The target, a bacterial plasmid stabilization protein, had this sequence: MNWQVRYTKTFYKELAKIPEKVRQQIEEFAFGYTTKENPFGAGKVEKLKGYDDFYKVRFGSYRLGLRIDQENQVIEFRRVRHRQDIYRKFP

The starting design was an antibody Fv: VH: QVQLVQSGAEVKKPGASVKVSCKAFGYTLTNDGIHWVRQAPGQGLEWVGWIVLQFGFTNYAQKFQGRVTMTRDTSISTAYMELSRLRSDDTAVYYCARSMVNSLLFDIWGQGTMVTVSS VL: DIQMTQSPSSVSASVGDRVTIACRASESISNYLNWYQQRPGKAPQLLIYAASNLQSGVPSRFSGSGSGTDFTLTINSLQPEDFATYYCQQASIPSPTFGGGTKLEIK

Here is the predicted structure of the unmutated complex.
Amino acid sequence: MNWQVRYTKTFYKELAKIPEKVRQQIEEFAFGYTTKENPFGAGKVEKLKGYDDFYKVRFGSYRLGLRIDQENQVIEFRRVRHRQDIYRKFP
Amino acid sequence: QVQLVQSGAEVKKPGASVKVSCKAFGYTLTNDGIHWVRQAPGQGLEWVGWIVLQFGFTNYAQKFQGRVTMTRDTSISTAYMELSRLRSDDTAVYYCARSMVNSLLFDIWGQGTMVTVSS
Amino acid sequence: DIQMTQSPSSVSASVGDRVTIACRASESISNYLNWYQQRPGKAPQLLIYAASNLQSGVPSRFSGSGSGTDFTLTINSLQPEDFATYYCQQASIPSPTFGGGTKLEIK
């Protein structure tokens, strides 16, 4: 268990509004053991251009916004929104 | 030391609802999930769903979608499971169990609540 | 959902025996497999987590092994208190699932 995983209140609120099919995929990533072991292991985490610590993951039309502090091994689930909307408030 | 204490046994008729409580002692609100797992007489363990205590986020097994509601009252460190439109095959012991949200490891279990559904 | 299959469904054994219980996942779960012991009339108790790590207070006669889809719980030198039902559980993804259980009975 190398990574400390955190979840924001906003992430939970936004996740609850996501359609069930896509929501289940996001939940597997967010709450599964594999993310805690190695968030980069599936190769689906993309760095956000222009930012050092912010990343995204694609789930269909939805984007999961992460803050990843590699030095301290902390991953924070911050936002999850439709791709058209996420970059207005993420980071 | 953390303990989970559940409400007492219930006897219900088909079509009714039941609400089981699970009170946590020795622990404050954290990154915890309370899971509900049931066991029909002589049968194995079946996961029903979970609730994140801090924010009330829920996820239910597909089998129970539409019939189960999980809630919590953070002021008294208590989680609830309500199962509606009961059938005879809902007869089981219902356990609550704690995990940290990202572990799915059930390290603390309540004592169980027997729910009997009989016509 | 990930299906978990346990074998055998029951086993009879004597105090002092070595017993092996198998658990198979329908898809790879890496090492995210937990084992629980349930004594008659009691709630389950965590025994092993992450395939091979003993929970605090669990005797060293219990061991777990495996990775991917195939996992084993081994009990060396059975004691009277070990006669119980054992369940495996996948912890790889939310919507955790349990094996059907293995009842260990005294011969």

Residues are numbered sequentially along each chain, not by an antibody scheme. Binder residues carry the label VH or VL, and unlabelled residues belong to the target. All structures and binding changes described here were computed, and none was measured.

The site was mostly helical. It offered aromatic and aliphatic surface at Tyr7, Tyr12, Leu15, Phe31 and Tyr33, among charged residues such as Lys9, Glu20, Arg23, Glu27, Glu28, Lys36 and Glu37. In the starting design, CDR-H2 lay against the stretch from Lys9 to Phe31, and CDR-H3 reached Tyr7, Phe31 and Lys36. CDR-L1 and CDR-L3 met residues between Glu28 and Glu37.

The first mutant, VL S95R in CDR-L3, was predicted to be a tighter binder than the starting design. VL Ser95 had made no lasting contact with the target, whereas the arginine formed a salt bridge with Glu20. A long, positively charged side chain could presumably reach an acid that lay too far away for serine. The gain came even though VH Phe57 lost its packing against Glu27 and Phe31. This mutant became the best design so far.

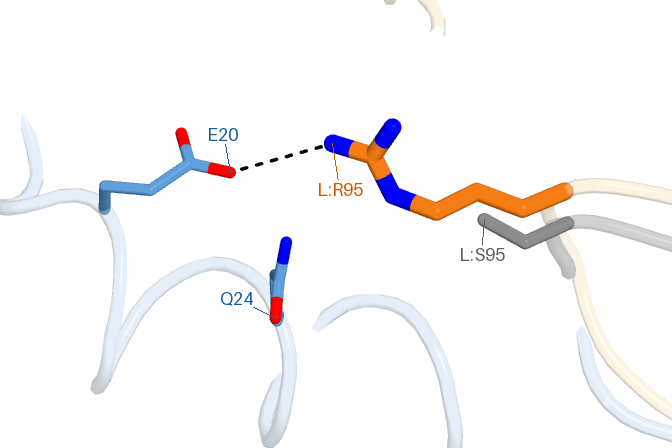
VL S95R is shown near target Glu20 and Gln24, with the old side chain in gray, the new one in orange and the target's residues in blue. Only one of the repeated predictions is pictured each time, with dashes for its possible hydrogen bonds; some don't hold up in repeat predictions, and the text doesn't count them.

With VH F57Y added in CDR-H2, the computed affinity was higher than that of the best design so far. The phenylalanine had rested against Tyr12, Leu15, Ala16 and Arg23. Tyrosine kept all of these, added packing with Glu27 and hydrogen-bonded to both Arg23 and Glu27, while VL Pro94 also came into contact with Glu27. The hydroxyl apparently put nearby charged groups to use without giving up the ring's packing. Both VL S95R and VH F57Y were carried forward.

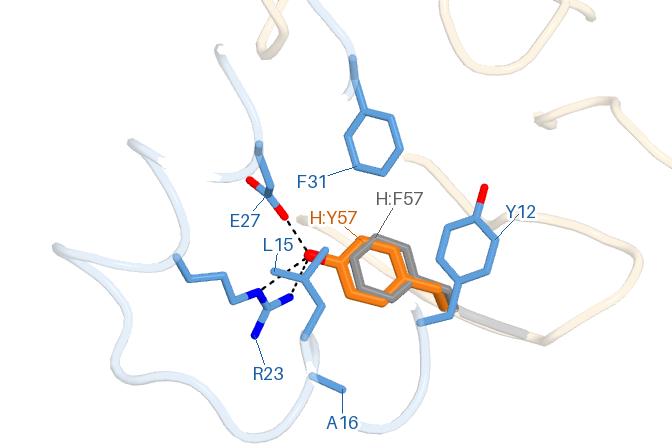
VH F57Y is shown with target Tyr12, Leu15, Ala16, Arg23, Glu27 and Phe31.

VH N102L, in CDR-H3, seemed in the model to hurt binding badly. The asparagine had touched Phe31 and Lys36 and made a backbone hydrogen bond with Lys36. Leucine retained that packing and reached Val5, but the hydrogen bond disappeared, as did the packing of VH Val101 on Tyr7 and of VL Ser92 on Tyr33. The extra hydrophobic contact was probably a poor trade for these losses.

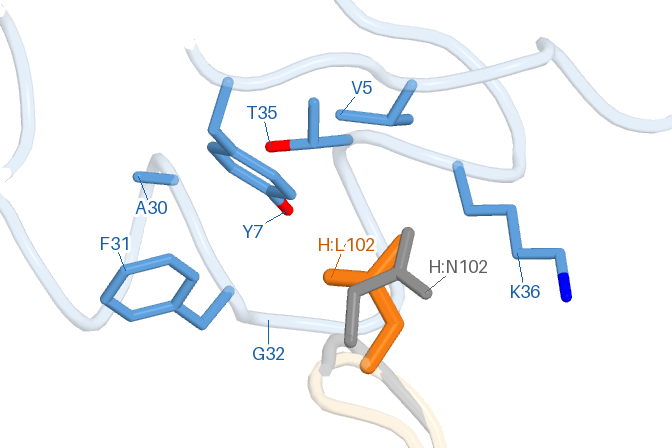
VH N102L is shown with target residues including Val5, Tyr7, Phe31 and Lys36.

Applied to the best design so far, the neighbouring substitution VH V101Y strongly disfavored predicted binding. Valine had sat against the rings of Tyr7 and Phe31. Tyrosine lost both and only grazed Val5, and VH Asn102 came away from Phe31 as well. The larger residue thus made less contact, which suggested that it could not fit the space valine had occupied.

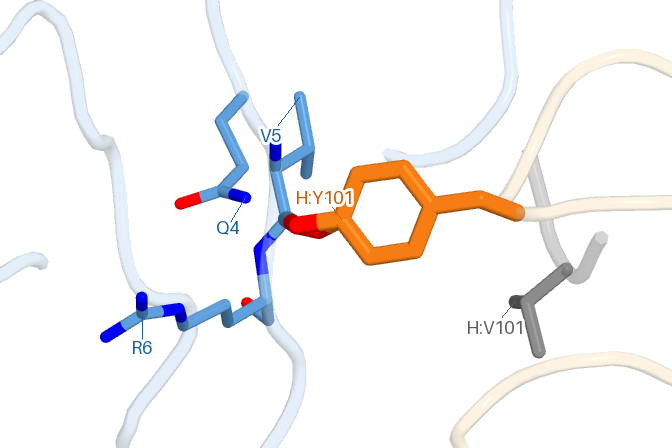
VH V101Y is shown with target Gln4, Val5 and Arg6, with the old binder superimposed on the new pose.

Swapped into CDR-L1, VL Y32R impaired modelled binding. The tyrosine had packed against Tyr33 and Glu37 and hydrogen-bonded to Glu37. Arginine touched the same residues and formed a salt bridge with Glu37. Elsewhere, VH Asn102 gained a hydrogen bond to Tyr7, while VL Ser92 lost its packing on Tyr33. Pairing opposite charges was not enough here, perhaps because a flexible chain supported this patch less well than a rigid ring.

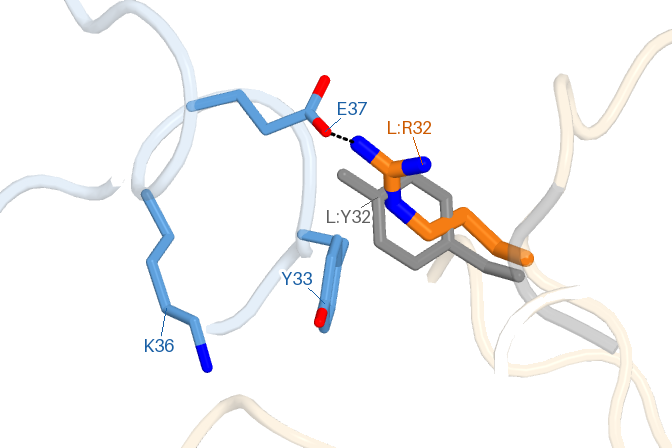
VL Y32R is shown with target Tyr33, Lys36 and Glu37.

VH V101A, in CDR-H3, was expected to give a looser binder than the best design so far. Trimming valine to alanine removed the contacts with Tyr7 and Phe31 and put nothing steady in their place, and VL Pro94 lost touch with Glu27. Taken with the tyrosine mutant, this pointed to a size requirement, with alanine too short to reach the rings and tyrosine too bulky to settle against them.

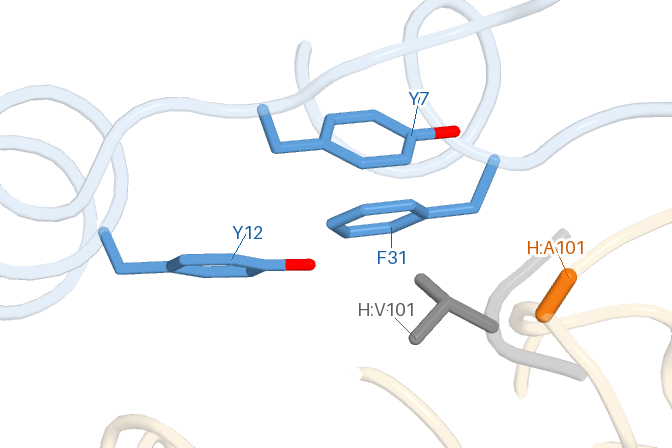
VH V101A is shown with target Tyr7, Tyr12 and Phe31.

The predicted affinity of the VH W50M mutant was lower than that of the best design so far. This CDR-H2 tryptophan had leaned on Phe31, and methionine found no consistent partner on the target. Although methionine is also hydrophobic, it probably lacked the broad, flat surface needed to meet Phe31 from this position.

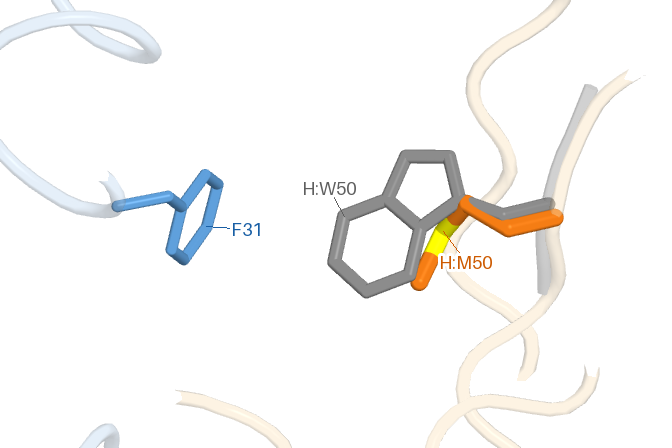
VH W50M is shown with target Phe31.

VL Y32L appeared to hurt computed binding. Leucine still lay against Tyr33 but gave up both the packing and the hydrogen bond that tyrosine had made with Glu37. VL Ser92 also lost its packing and its backbone hydrogen bond with Tyr33. A purely nonpolar side chain seemed able to do only part of the tyrosine's job, having nothing to offer a carboxylate.

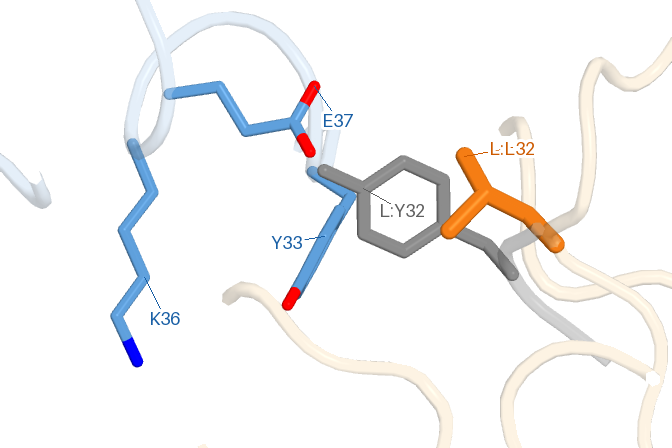
VL Y32L is shown with target Tyr33, Lys36 and Glu37.

Applied to CDR-L3, VL R95Y disfavored binding in the prediction. In the best design so far, the arginine only brushed Glu20 and Gln24, its earlier salt bridge no longer evident. Tyrosine packed against Gln24 and hydrogen-bonded to Glu27, but the backbone hydrogen bond between VL Ser92 and Tyr33 was lost. The local contacts alone did not explain the result. That lost bond, or the removal of a positive charge near several glutamates, may have outweighed them.

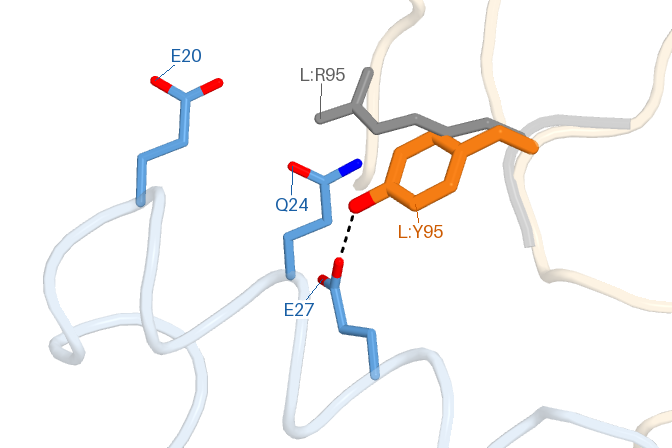
VL R95Y is shown with target Glu20, Gln24 and Glu27.

Introduced into CDR-H2, VH Y57V severely impaired predicted binding. The tyrosine had spanned Tyr12, Leu15, Ala16, Arg23 and Glu27, with hydrogen bonds to the last two. The mutant could not be placed reliably on the target, so its contacts remained unknown. Valine has neither the ring shared by phenylalanine and tyrosine nor the hydroxyl, and it plausibly left much of this surface uncovered.

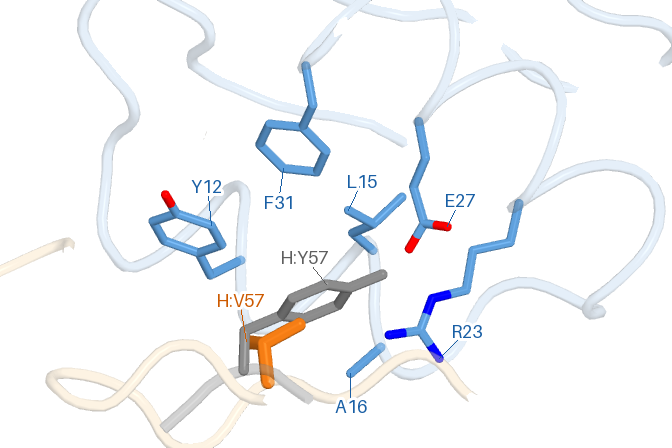
VH Y57V is shown with target Tyr12, Leu15, Ala16, Arg23, Glu27 and Phe31.

VL S92N, in CDR-L3, likely made the Fv a looser binder, according to the model. Asparagine preserved the main-chain hydrogen bond with Tyr33 but not serine's packing against that residue, and VH Asn102 lost contact with Phe31. A bond between two backbones can survive a change of side chain, but the close fit around this one seemed to suit the smaller serine.

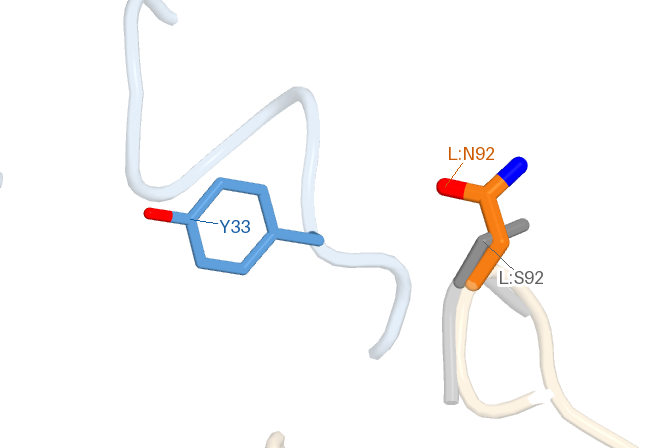
VL S92N is shown with target Tyr33.

For VH N59Y, in CDR-H2, the modelled affinity was far lower than that of the best design so far. Asparagine had hydrogen-bonded to Glu27. Tyrosine merely packed against it, and VL Pro94 no longer touched it. The short amide was probably well placed to donate to the carboxylate, whereas tyrosine's donor sits much farther from the backbone.

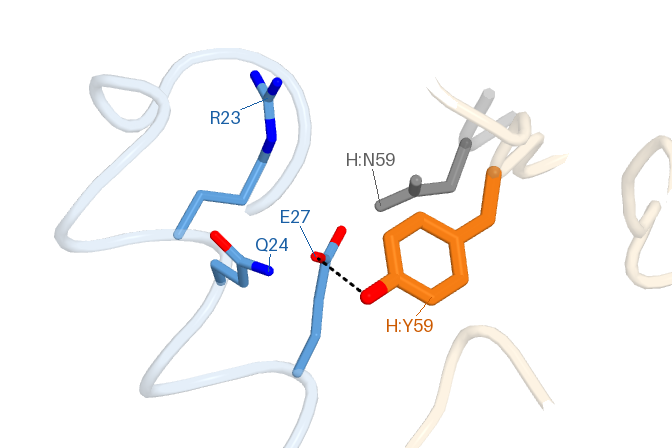
VH N59Y is shown with target Arg23, Gln24 and Glu27.

VL I93G, in CDR-L3, was predicted to hurt binding greatly. Isoleucine had packed against Glu28, while glycine held no stable contact, and the adjacent VL Ser92 lost its packing on Tyr33. Besides removing a side chain, glycine allows the backbone more freedom, so it may have loosened a loop that presented several contact residues in a row.

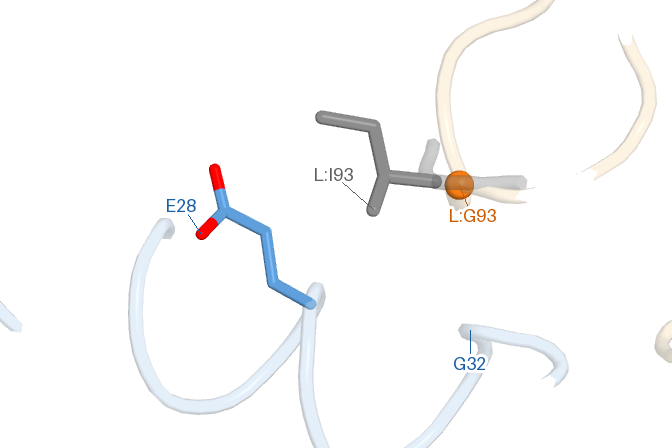
VL I93G is shown with target Glu28 and Gly32.

Applied to the best design so far, VL Y32E heavily disfavored computed binding. Glutamate kept contact with Tyr33 but lost tyrosine's packing and hydrogen bond with Glu37. Leucine had lost those same interactions at a smaller cost, so the additional penalty plausibly came from placing a negative charge close to Glu37. None of the three replacements matched a ring bearing a hydrogen-bond donor.

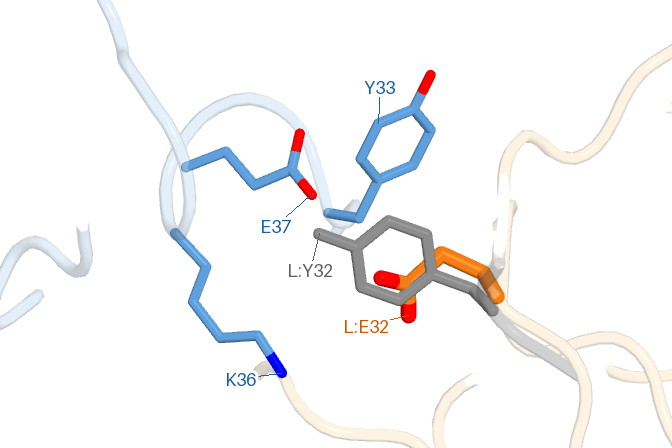
VL Y32E is shown with target Tyr33, Lys36 and Glu37.

Swapped into CDR-H2, VH F55I weakened predicted binding. Phenylalanine and isoleucine both touched Lys9 and Tyr12, so the contacts did not account for the difference. One possibility was that a flat ring lay better than a branched chain against the target's tyrosine and the aliphatic part of its lysine.

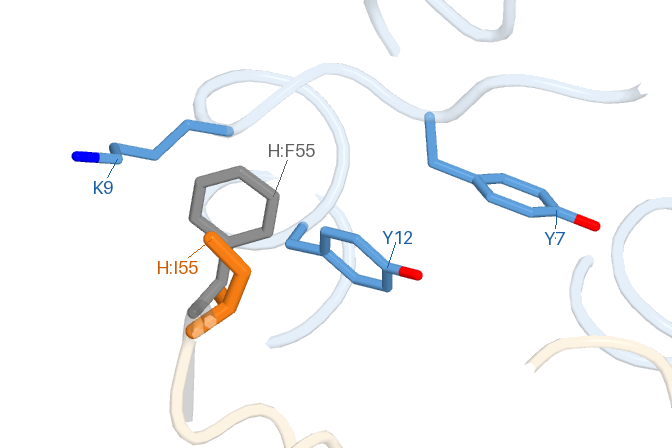
VH F55I is shown with target Tyr7, Lys9 and Tyr12.

VH V52Y, in the same loop, was expected to make a much looser binder. Tyrosine packed against Tyr12 as valine had, but VH Val101 lost its contact with Phe31. The added bulk found no new partner and may have pushed the neighbouring part of the interface apart.

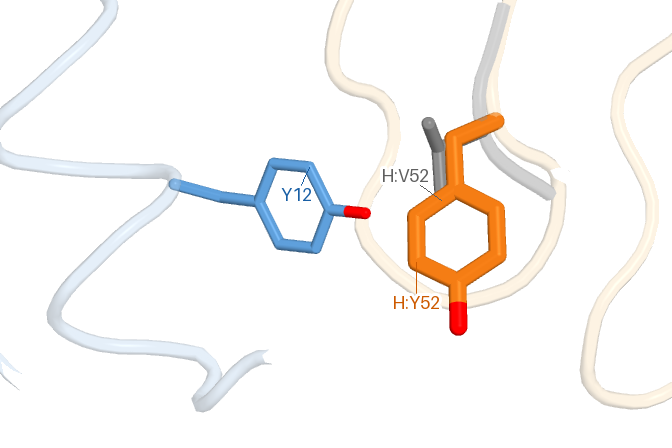
VH V52Y is shown with target Tyr12.

The computed affinity of the CDR-L3 mutant VL P94T was far lower than that of the best design so far. Proline had rested on Glu27, Glu28 and Phe31. Threonine kept the last two and added hydrogen bonds with Glu28, including one through the backbone. However, VL Ser92 lost both its hydrogen bond and its packing with Tyr33, and VL Tyr32 stopped packing on Glu37. Proline's constrained backbone had probably held the loop in a shape that supported those contacts.

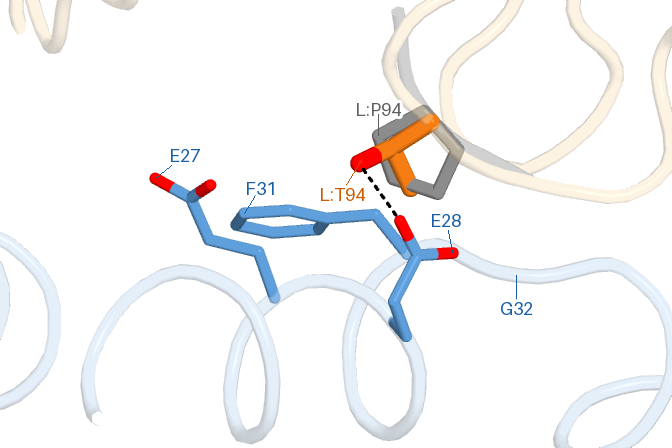
VL P94T is shown with target Glu27, Glu28, Phe31 and Gly32.

The best design overall carried VL S95R and VH F57Y. It was predicted to bind far better than the starting design, although its interface was modelled with only moderate confidence.

Its sequence was: VH: QVQLVQSGAEVKKPGASVKVSCKAFGYTLTNDGIHWVRQAPGQGLEWVGWIVLQFGYTNYAQKFQGRVTMTRDTSISTAYMELSRLRSDDTAVYYCARSMVNSLLFDIWGQGTMVTVSS VL: DIQMTQSPSSVSASVGDRVTIACRASESISNYLNWYQQRPGKAPQLLIYAASNLQSGVPSRFSGSGSGTDFTLTINSLQPEDFATYYCQQASIPRPTFGGGTKLEIK

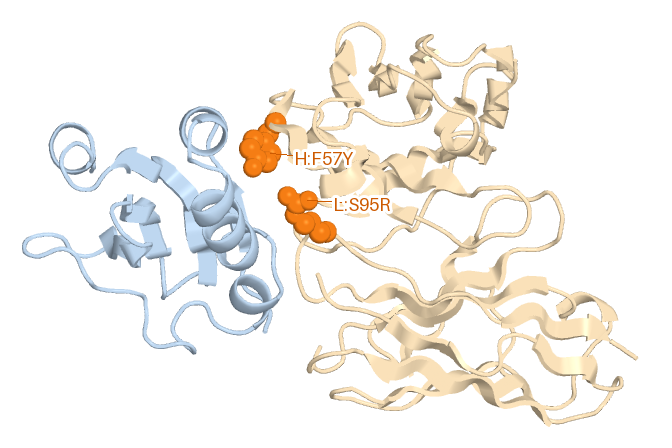
The whole final complex is shown with the target in pale blue, the binder in pale orange and the changed side chains, VL Arg95 and VH Tyr57, as orange spheres.

Against this target, the predictions favored a tyrosine at VH 57, packing across Tyr12, Leu15 and Ala16 while hydrogen-bonding to Arg23 and Glu27, with VH Asn59 also bonding to Glu27. They favored aromatic rings at VH 50 against Phe31 and at VH 55 against Lys9 and Tyr12. Compact valines were preferred at VH 52 against Tyr12 and at VH 101 against Tyr7 and Phe31, and asparagine at VH 102 beside Lys36. On the other chain, the preferred arrangement had VL Tyr32 bridging Tyr33 and Glu37, and VL Ser92, VL Ile93 and VL Pro94 supplying a small side chain, a hydrophobic one and a rigid backbone. Arginine did best of the residues tried at VL 95, near Glu20, although its salt bridge did not persist.

The predictions disfavored bulky rings in place of the valines or of VH Asn59, removal of the contacting aromatics, trimming of VH Val101 or VL Ile93, and a negative charge facing Glu37. They also went against substitutions that gained a local contact while costing the backbone hydrogen bond to Tyr33 or Lys36.